The target was the DUF3006 domain-containing protein from Eubacteriales, or possibly one domain of it.

Target sequence: MRGTVDRIENGIAVVETDDGMQEFAAVDGLCDGDVVEIADGVIVAIDRAEAEARRARMQARLDRMLKKKKT

Starting antibody Fv, numbered sequentially along each chain: VH: DVKLVESGGGLVKPGGSLKLSCAASGFTFSSYSMSWVRQTPEKRLEWVAIITRDGNNKYYSDSVKGRFTISRDNAKNTLYLQMSSLKSEDTAMYYCTRSLDEYKKKPRKKYWGQGTSVTVSS VL: DIQMTQSPASLSASVGETVTITCRASGNINSKLAWYQQKQGKSPQLLVYNANKLLDGVPSRFSGSGSGTQYSLKINSLQPEDFGSYYCQHHFSLPPTFGGGTKLEIK

All structures and binding outcomes here were predicted by computation, and none came from an assay.

## Design 1

The mutant with VH T52I, VH R53H and VL K32N was classified as affinity-reducing in the predictions, relative to the starting design. Originally, VH T52 rested against target V44, and VL K32 hydrogen-bonded to the backbone of target E23. VH R53 formed a salt bridge with target E37, despite the like charge of target R2 nearby. The variant could not be placed reliably on the target. Histidine and asparagine are shorter and mostly uncharged, so they may have failed to keep the polar contacts.

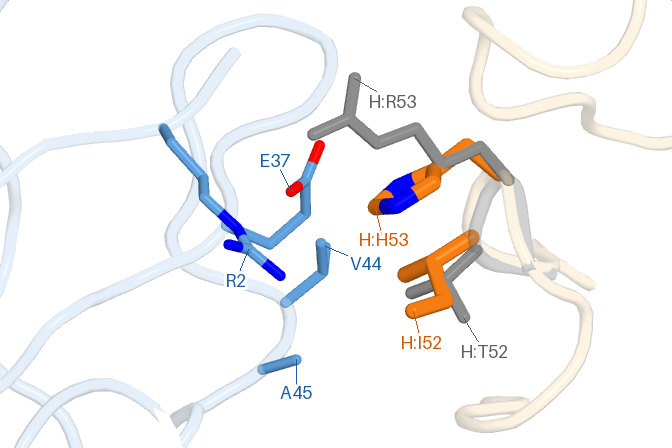
VH R53H and T52I, laid onto the earlier design's pose near target R2, E37, V44 and A45, with old side chains gray, new ones orange and target residues blue. Throughout, dashed lines are the polar contacts of just the one model drawn; the description keeps to bonds found in a majority of the models.

## Design 2

With VL K32R, F92W and S93Q, affinity was estimated to be higher than that of the running best, and all three edits were carried forward. In CDR-L1, VL R32 kept the hydrogen bond to the target E23 backbone. In CDR-L3, VL F92 had covered target I12 and A25, and tryptophan extended that coverage to F24. VL Q93 only brushed target A25 and V42. A broader ring on a hydrophobic patch was a plausible source of the gain, though it was not tested alone.

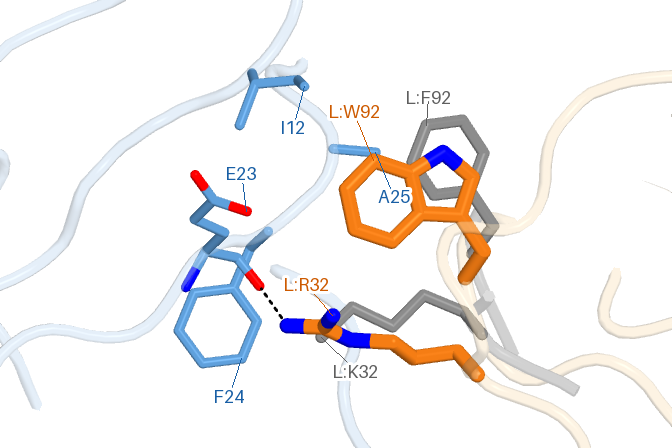
VL F92W and K32R beside target I12, E23, F24 and A25.

## Design 3

It seemed from the modelling that VH S33Y left affinity much lower. This CDR-H1 serine had just grazed target A39, and with tyrosine no dependable binding arrangement emerged. The position probably had too little room for an aromatic ring.

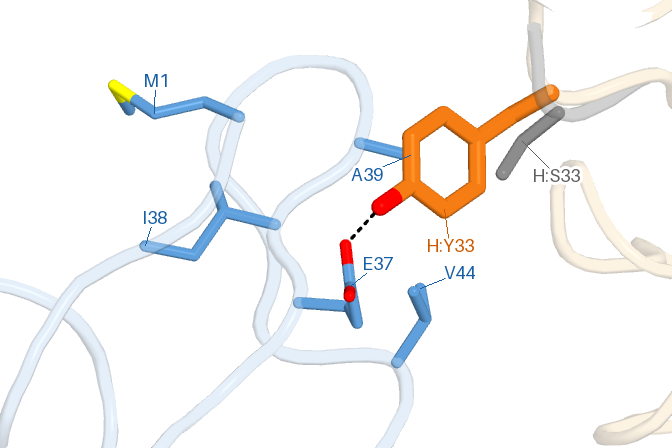
VH S33Y with target M1, E37, I38, A39 and V44.

## Design 4

The combination of VH E102F, VL N30Y and VL W92Y was predicted to be affinity-reducing. In CDR-H3, VH E102 had lain against target M1, A39 and D40 and hydrogen-bonded to the backbone of D40 and G41, although it sat close to the negative charge of D40. Phenylalanine, which has no polar side-chain atoms, kept only packing on D40. VL Y92 lost target F24, while VL Y30 newly reached target I12. VH S99 also settled against target A39, and VH L100 gained a backbone hydrogen bond to target D40, but these additions apparently did not offset the losses.

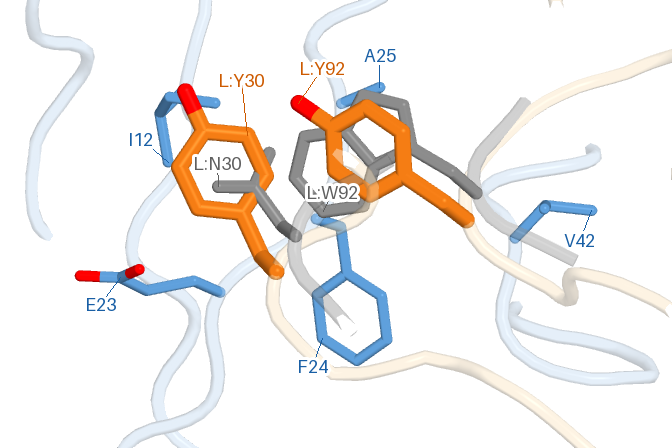
VL W92Y and N30Y near target I12, E23, F24, A25 and V42.

## Design 5

The variant carrying VH Y32F, VH E102F, VL N30Y and VL W92Y had a lower estimated affinity than the running best. VH position 32 made no lasting target contact with either ring. The other edits behaved as before: the VH E102 hydrogen bonds and the VL contact with target F24 disappeared, and VL Y30 met target I12. New packing of VH S99 on target A39 and VH D101 on target M1 did not appear to compensate.

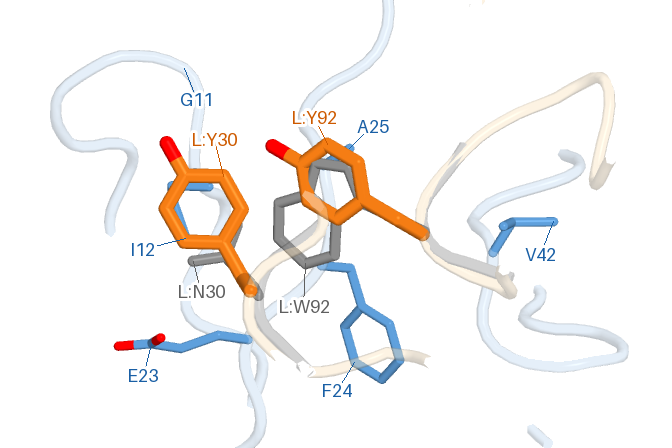
VL W92Y and N30Y with target G11, I12, E23, F24, A25 and V42.

## Design 6

VH S99R appeared to leave predicted affinity far lower. The CDR-H3 serine had lightly touched target A39 and D40, and the arginine variant had no well-defined position on the target. A positive charge near D40 might look attractive, but the long side chain probably could not fit there.

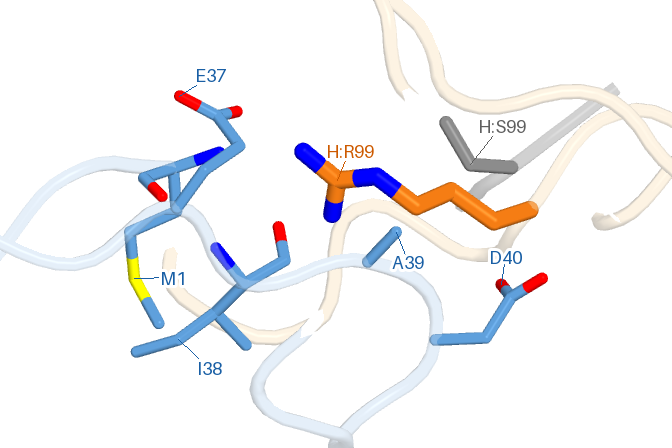
VH S99R, laid onto the earlier design's pose near target M1, E37, I38, A39 and D40.

## Design 7

The VL H91D mutant was classed as strongly affinity-reducing in the computation. The CDR-L3 histidine had sat at the edge of contact with target D40, G41 and V42, and the variant yielded no trustworthy complex. Aspartate would have put a negative charge near target D40, so repulsion was a likely explanation.

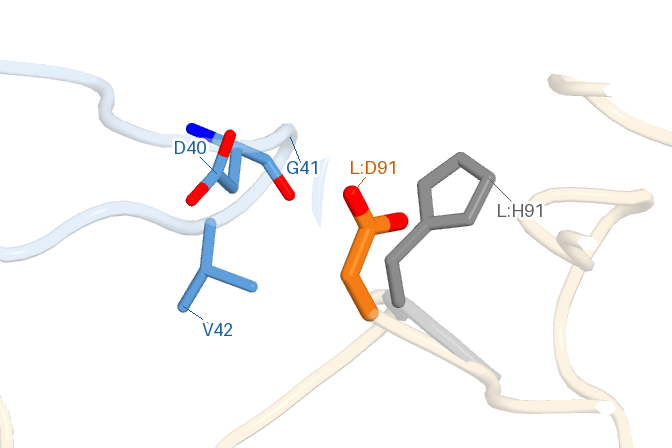
VL H91D, laid onto the earlier design's pose near target D40, G41 and V42.

## Design 8

For VH R53G, VH Y59K, VH E102D and VL R32Q together, estimated affinity fell below that of the running best. The variant's placement was uncertain, so only the old contacts offered clues. Glycine at VH 53 could not bridge to target E37. VH Y59 had packed on target V44 and hydrogen-bonded to its backbone. The shorter side chains at VH 102 and VL 32 may have fallen short of their backbone partners, target D40 and G41 for the former and E23 for the latter.

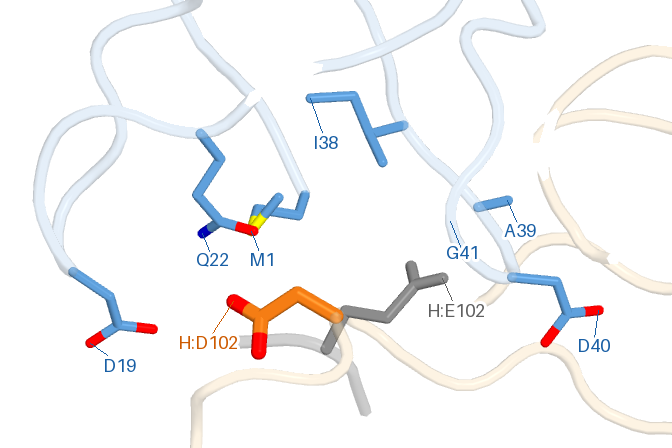
VH E102D among target M1, D19, Q22, I38, A39, D40 and G41.

## Design 9

The modelling suggested that VH R53P with VL R32K, H91I and W92F left affinity much lower. No convincing complex was obtained. Proline removed the charge that paired with target E37 and may have distorted CDR-H2, while VL H91I changed a residue bordering target D40 to V42. The other edits restored starting residues, giving up the tryptophan that reached target F24. Their separate effects could not be resolved.

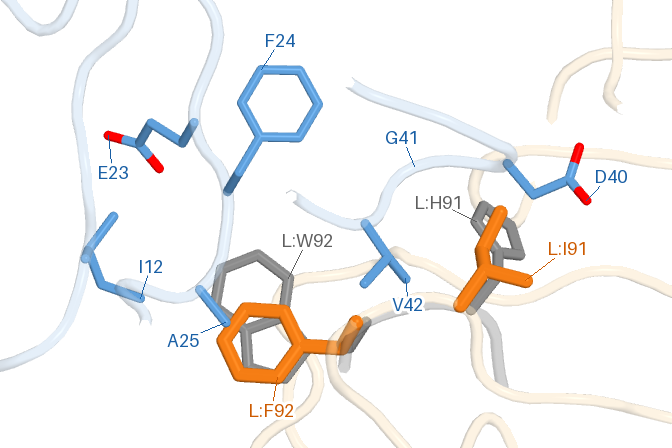
VL W92F and H91I near target I12, E23, F24, A25, D40, G41 and V42.

## Design 10

VH Y103S was predicted to be strongly affinity-enhancing, and it became part of the running best. The CDR-H3 tyrosine had leaned on target M1, whereas serine only skimmed target D19. The gain belonged to this edit alone, yet the contacts did not explain it. Removing the ring may have let the loop settle more comfortably.

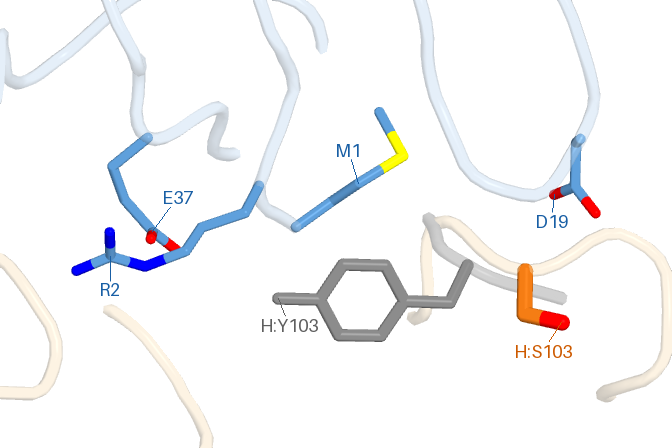
VH Y103S with target M1, R2, D19 and E37.

## Design 11

Affinity with VH N57D, VH Y59R, VL H91Y and VL L94Y was estimated to be lower than that of the running best. VH D57 still lay against target A45, and VL Y91 stayed as marginal as the histidine had been. VL Y94 spread from target V42 onto V44. VH R59, however, lost the tyrosine's packing and backbone hydrogen bond at target V44, making only glancing contact with I43 and V44. That loss may have contributed, but no edit was isolated.

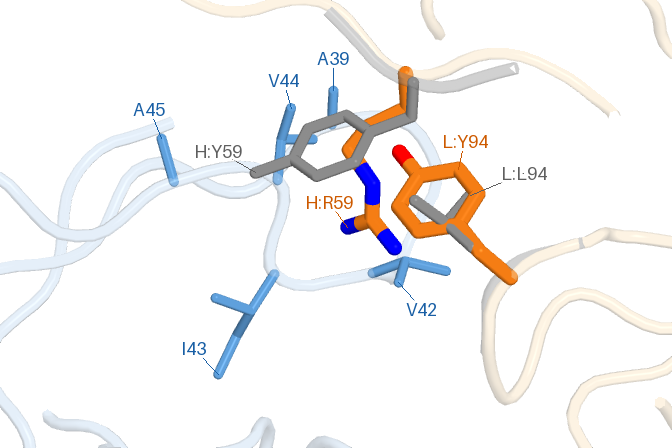
VL L94Y and VH Y59R beside target A39, V42, I43, V44 and A45.

## Design 12

It seemed that VH Y59K, K104G and P107Y with VL P96F left computed affinity higher, and all four were kept. VL P96 had made no sustained contact, but phenylalanine packed against target D40 and V42. VH K59 gave up the tyrosine's hold on target V44, while VH I50 came into contact with that valine, so the tyrosine was dispensable in this setting. VH G104 lost the lysine's packing on target D19 but kept the backbone hydrogen bond, which needs no side chain. VH 107 stayed out of regular contact. The new nonpolar packing could account for the gain.

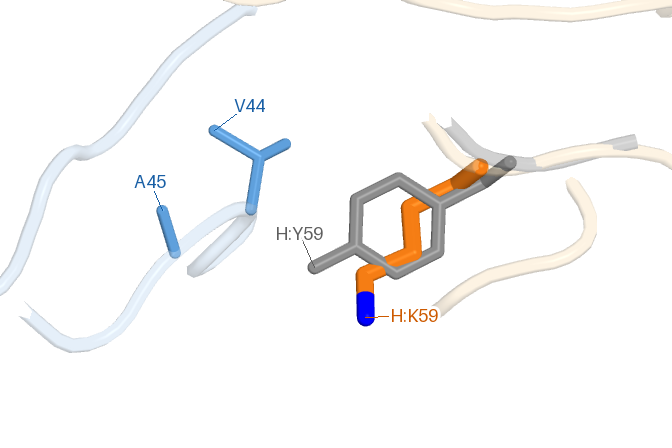
VH Y59K near target V44 and A45.

## Design 13

The mutant combining VH K59R, VL R32K and VL Y49D was classified as strongly affinity-reducing by prediction, and it could not be positioned with confidence. VH K59 had scarcely met target V44, and lysine at VL 32 had bonded to target E23 in the starting design. That made the framework edit a reasonable suspect: VL Y49 had hydrogen-bonded to the target G41 backbone, and aspartate offered less reach and a negative charge near target D40.

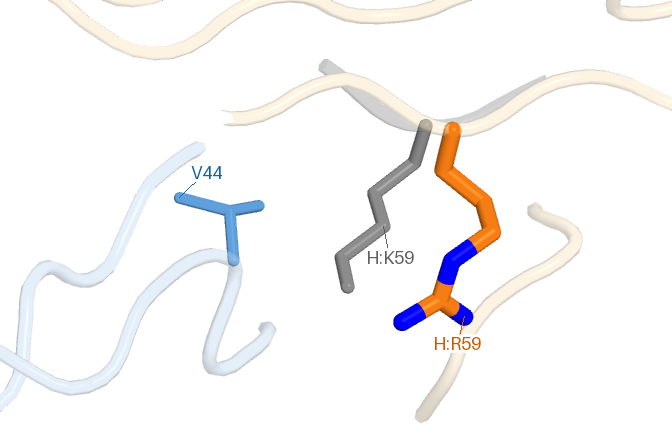
VH K59R, laid onto the earlier design's pose near target V44.

## Design 14

The variant with VH R53Y, VH K59E, VL L94A and VL F96I had an estimated affinity far below that of the running best. Its binding arrangement was unresolved. The edits removed the salt-bridge partner of target E37, reversed a charge beside target V44 and shrank both CDR-L3 side chains covering target V42. Polar and hydrophobic contacts probably suffered together.

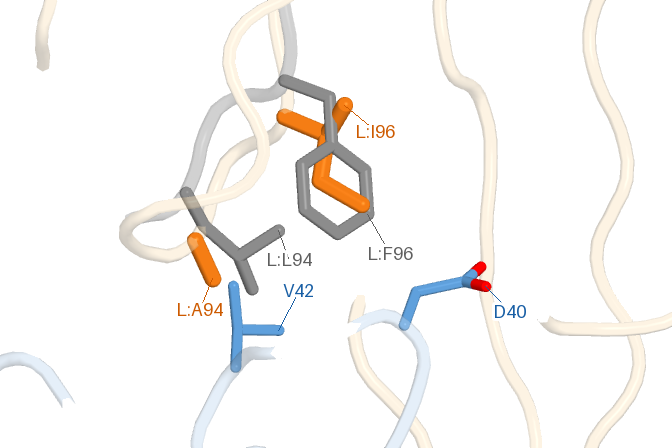
VL F96I and L94A with target D40 and V42.

## Design 15

On its own, VH E102F appeared to leave modelled affinity much lower. In this background the glutamate only brushed target M1, D19, D40 and G41. Phenylalanine pressed on target G41, VH S99 packed on target D40, and VH I50 shifted from target V44 to A39. Lost hydrogen bonds could not explain this result. The ring may instead have pushed the interface out of register, consistent with the poorer predictions for the earlier designs containing it.

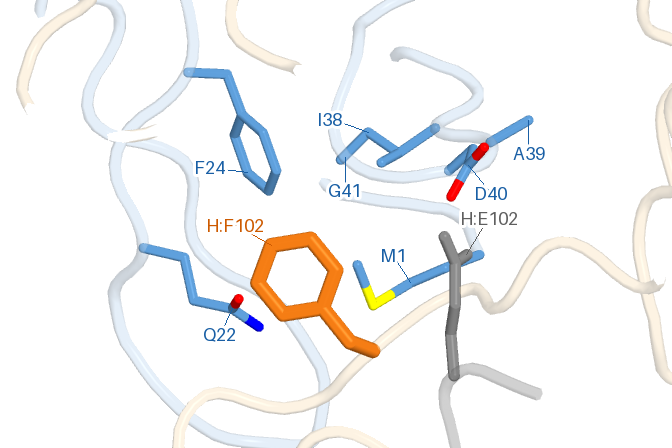
VH E102F among target M1, Q22, F24, I38, A39, D40 and G41.

## Design 16

The set of VH K59I, VL W92F and VL L94F was predicted to be affinity-reducing. VH I59 packed on target V44, and VL F94 reached that valine as well as V42, but VH I50 lost its contact there. VL F92 retained target I12 and A25 without F24. The added bulk may simply have displaced existing packing while the smaller ring left a gap.

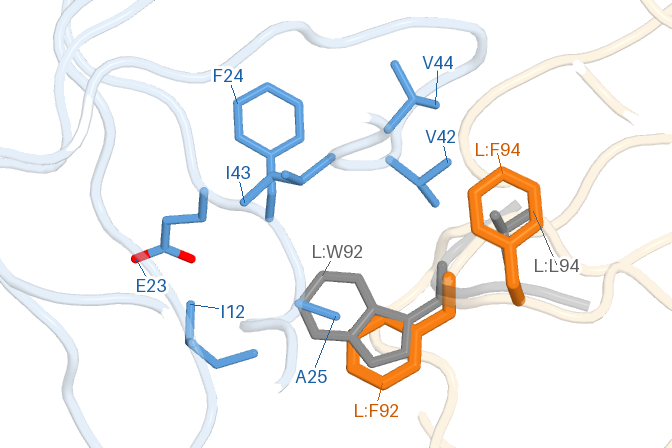
VL W92F and L94F near target I12, E23, F24, A25, V42, I43 and V44.

## What the predictions favored

Design 12 was the best overall, with a confidently modelled interface and a predicted affinity far above that of the starting design. It carried VH Y59K, Y103S, K104G and P107Y, and VL K32R, F92W, S93Q and P96F.

Final sequence: VH: DVKLVESGGGLVKPGGSLKLSCAASGFTFSSYSMSWVRQTPEKRLEWVAIITRDGNNKKYSDSVKGRFTISRDNAKNTLYLQMSSLKSEDTAMYYCTRSLDESGKKYRKKYWGQGTSVTVSS VL: DIQMTQSPASLSASVGETVTITCRASGNINSRLAWYQQKQGKSPQLLVYNANKLLDGVPSRFSGSGSGTQYSLKINSLQPEDFGSYYCQHHWQLPFTFGGGTKLEIK

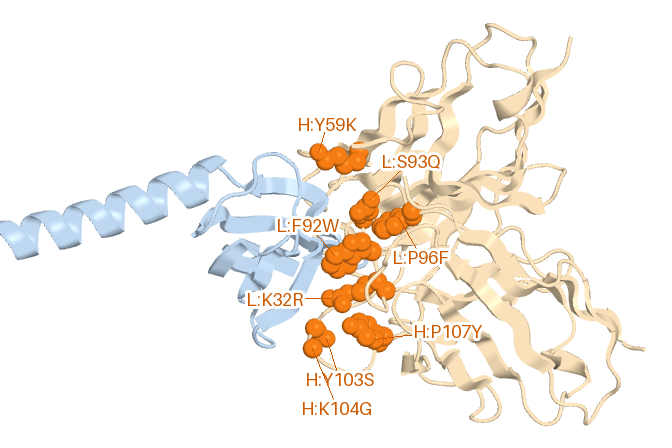
The whole final complex, with the target pale blue, the binder pale orange and side chains that differ from the start shown as orange spheres.

The predictions favored close nonpolar packing on the target's strands. VL W92 covered target I12, F24 and A25, and smaller rings there missed F24. VL L94 and F96 covered target V42, VH I50 and T52 met target V44, and VH N57 lay on target A45.

Around that packing, the favored design paired positive side chains with target acids, VH R53 with E37 and VH K110 with D40. Every design replacing VH R53 was predicted to be worse, though always alongside other edits. Long hydrogen-bonding side chains, VL R32 and Y49, reached the target backbone at E23 and G41, while the backbones of VH L100 and G104 engaged the target's loop residues D40 and D19.

The single edits gave the clearest guidance. The predictions favored small serines at VH 33, 99 and 103, and they argued against phenylalanine at VH 102 and aspartate at VL 91. Added bulk near target A39 to G41 was mostly disfavored, with VL F96 a notable exception, and extra contacts alone did not ensure higher predicted affinity.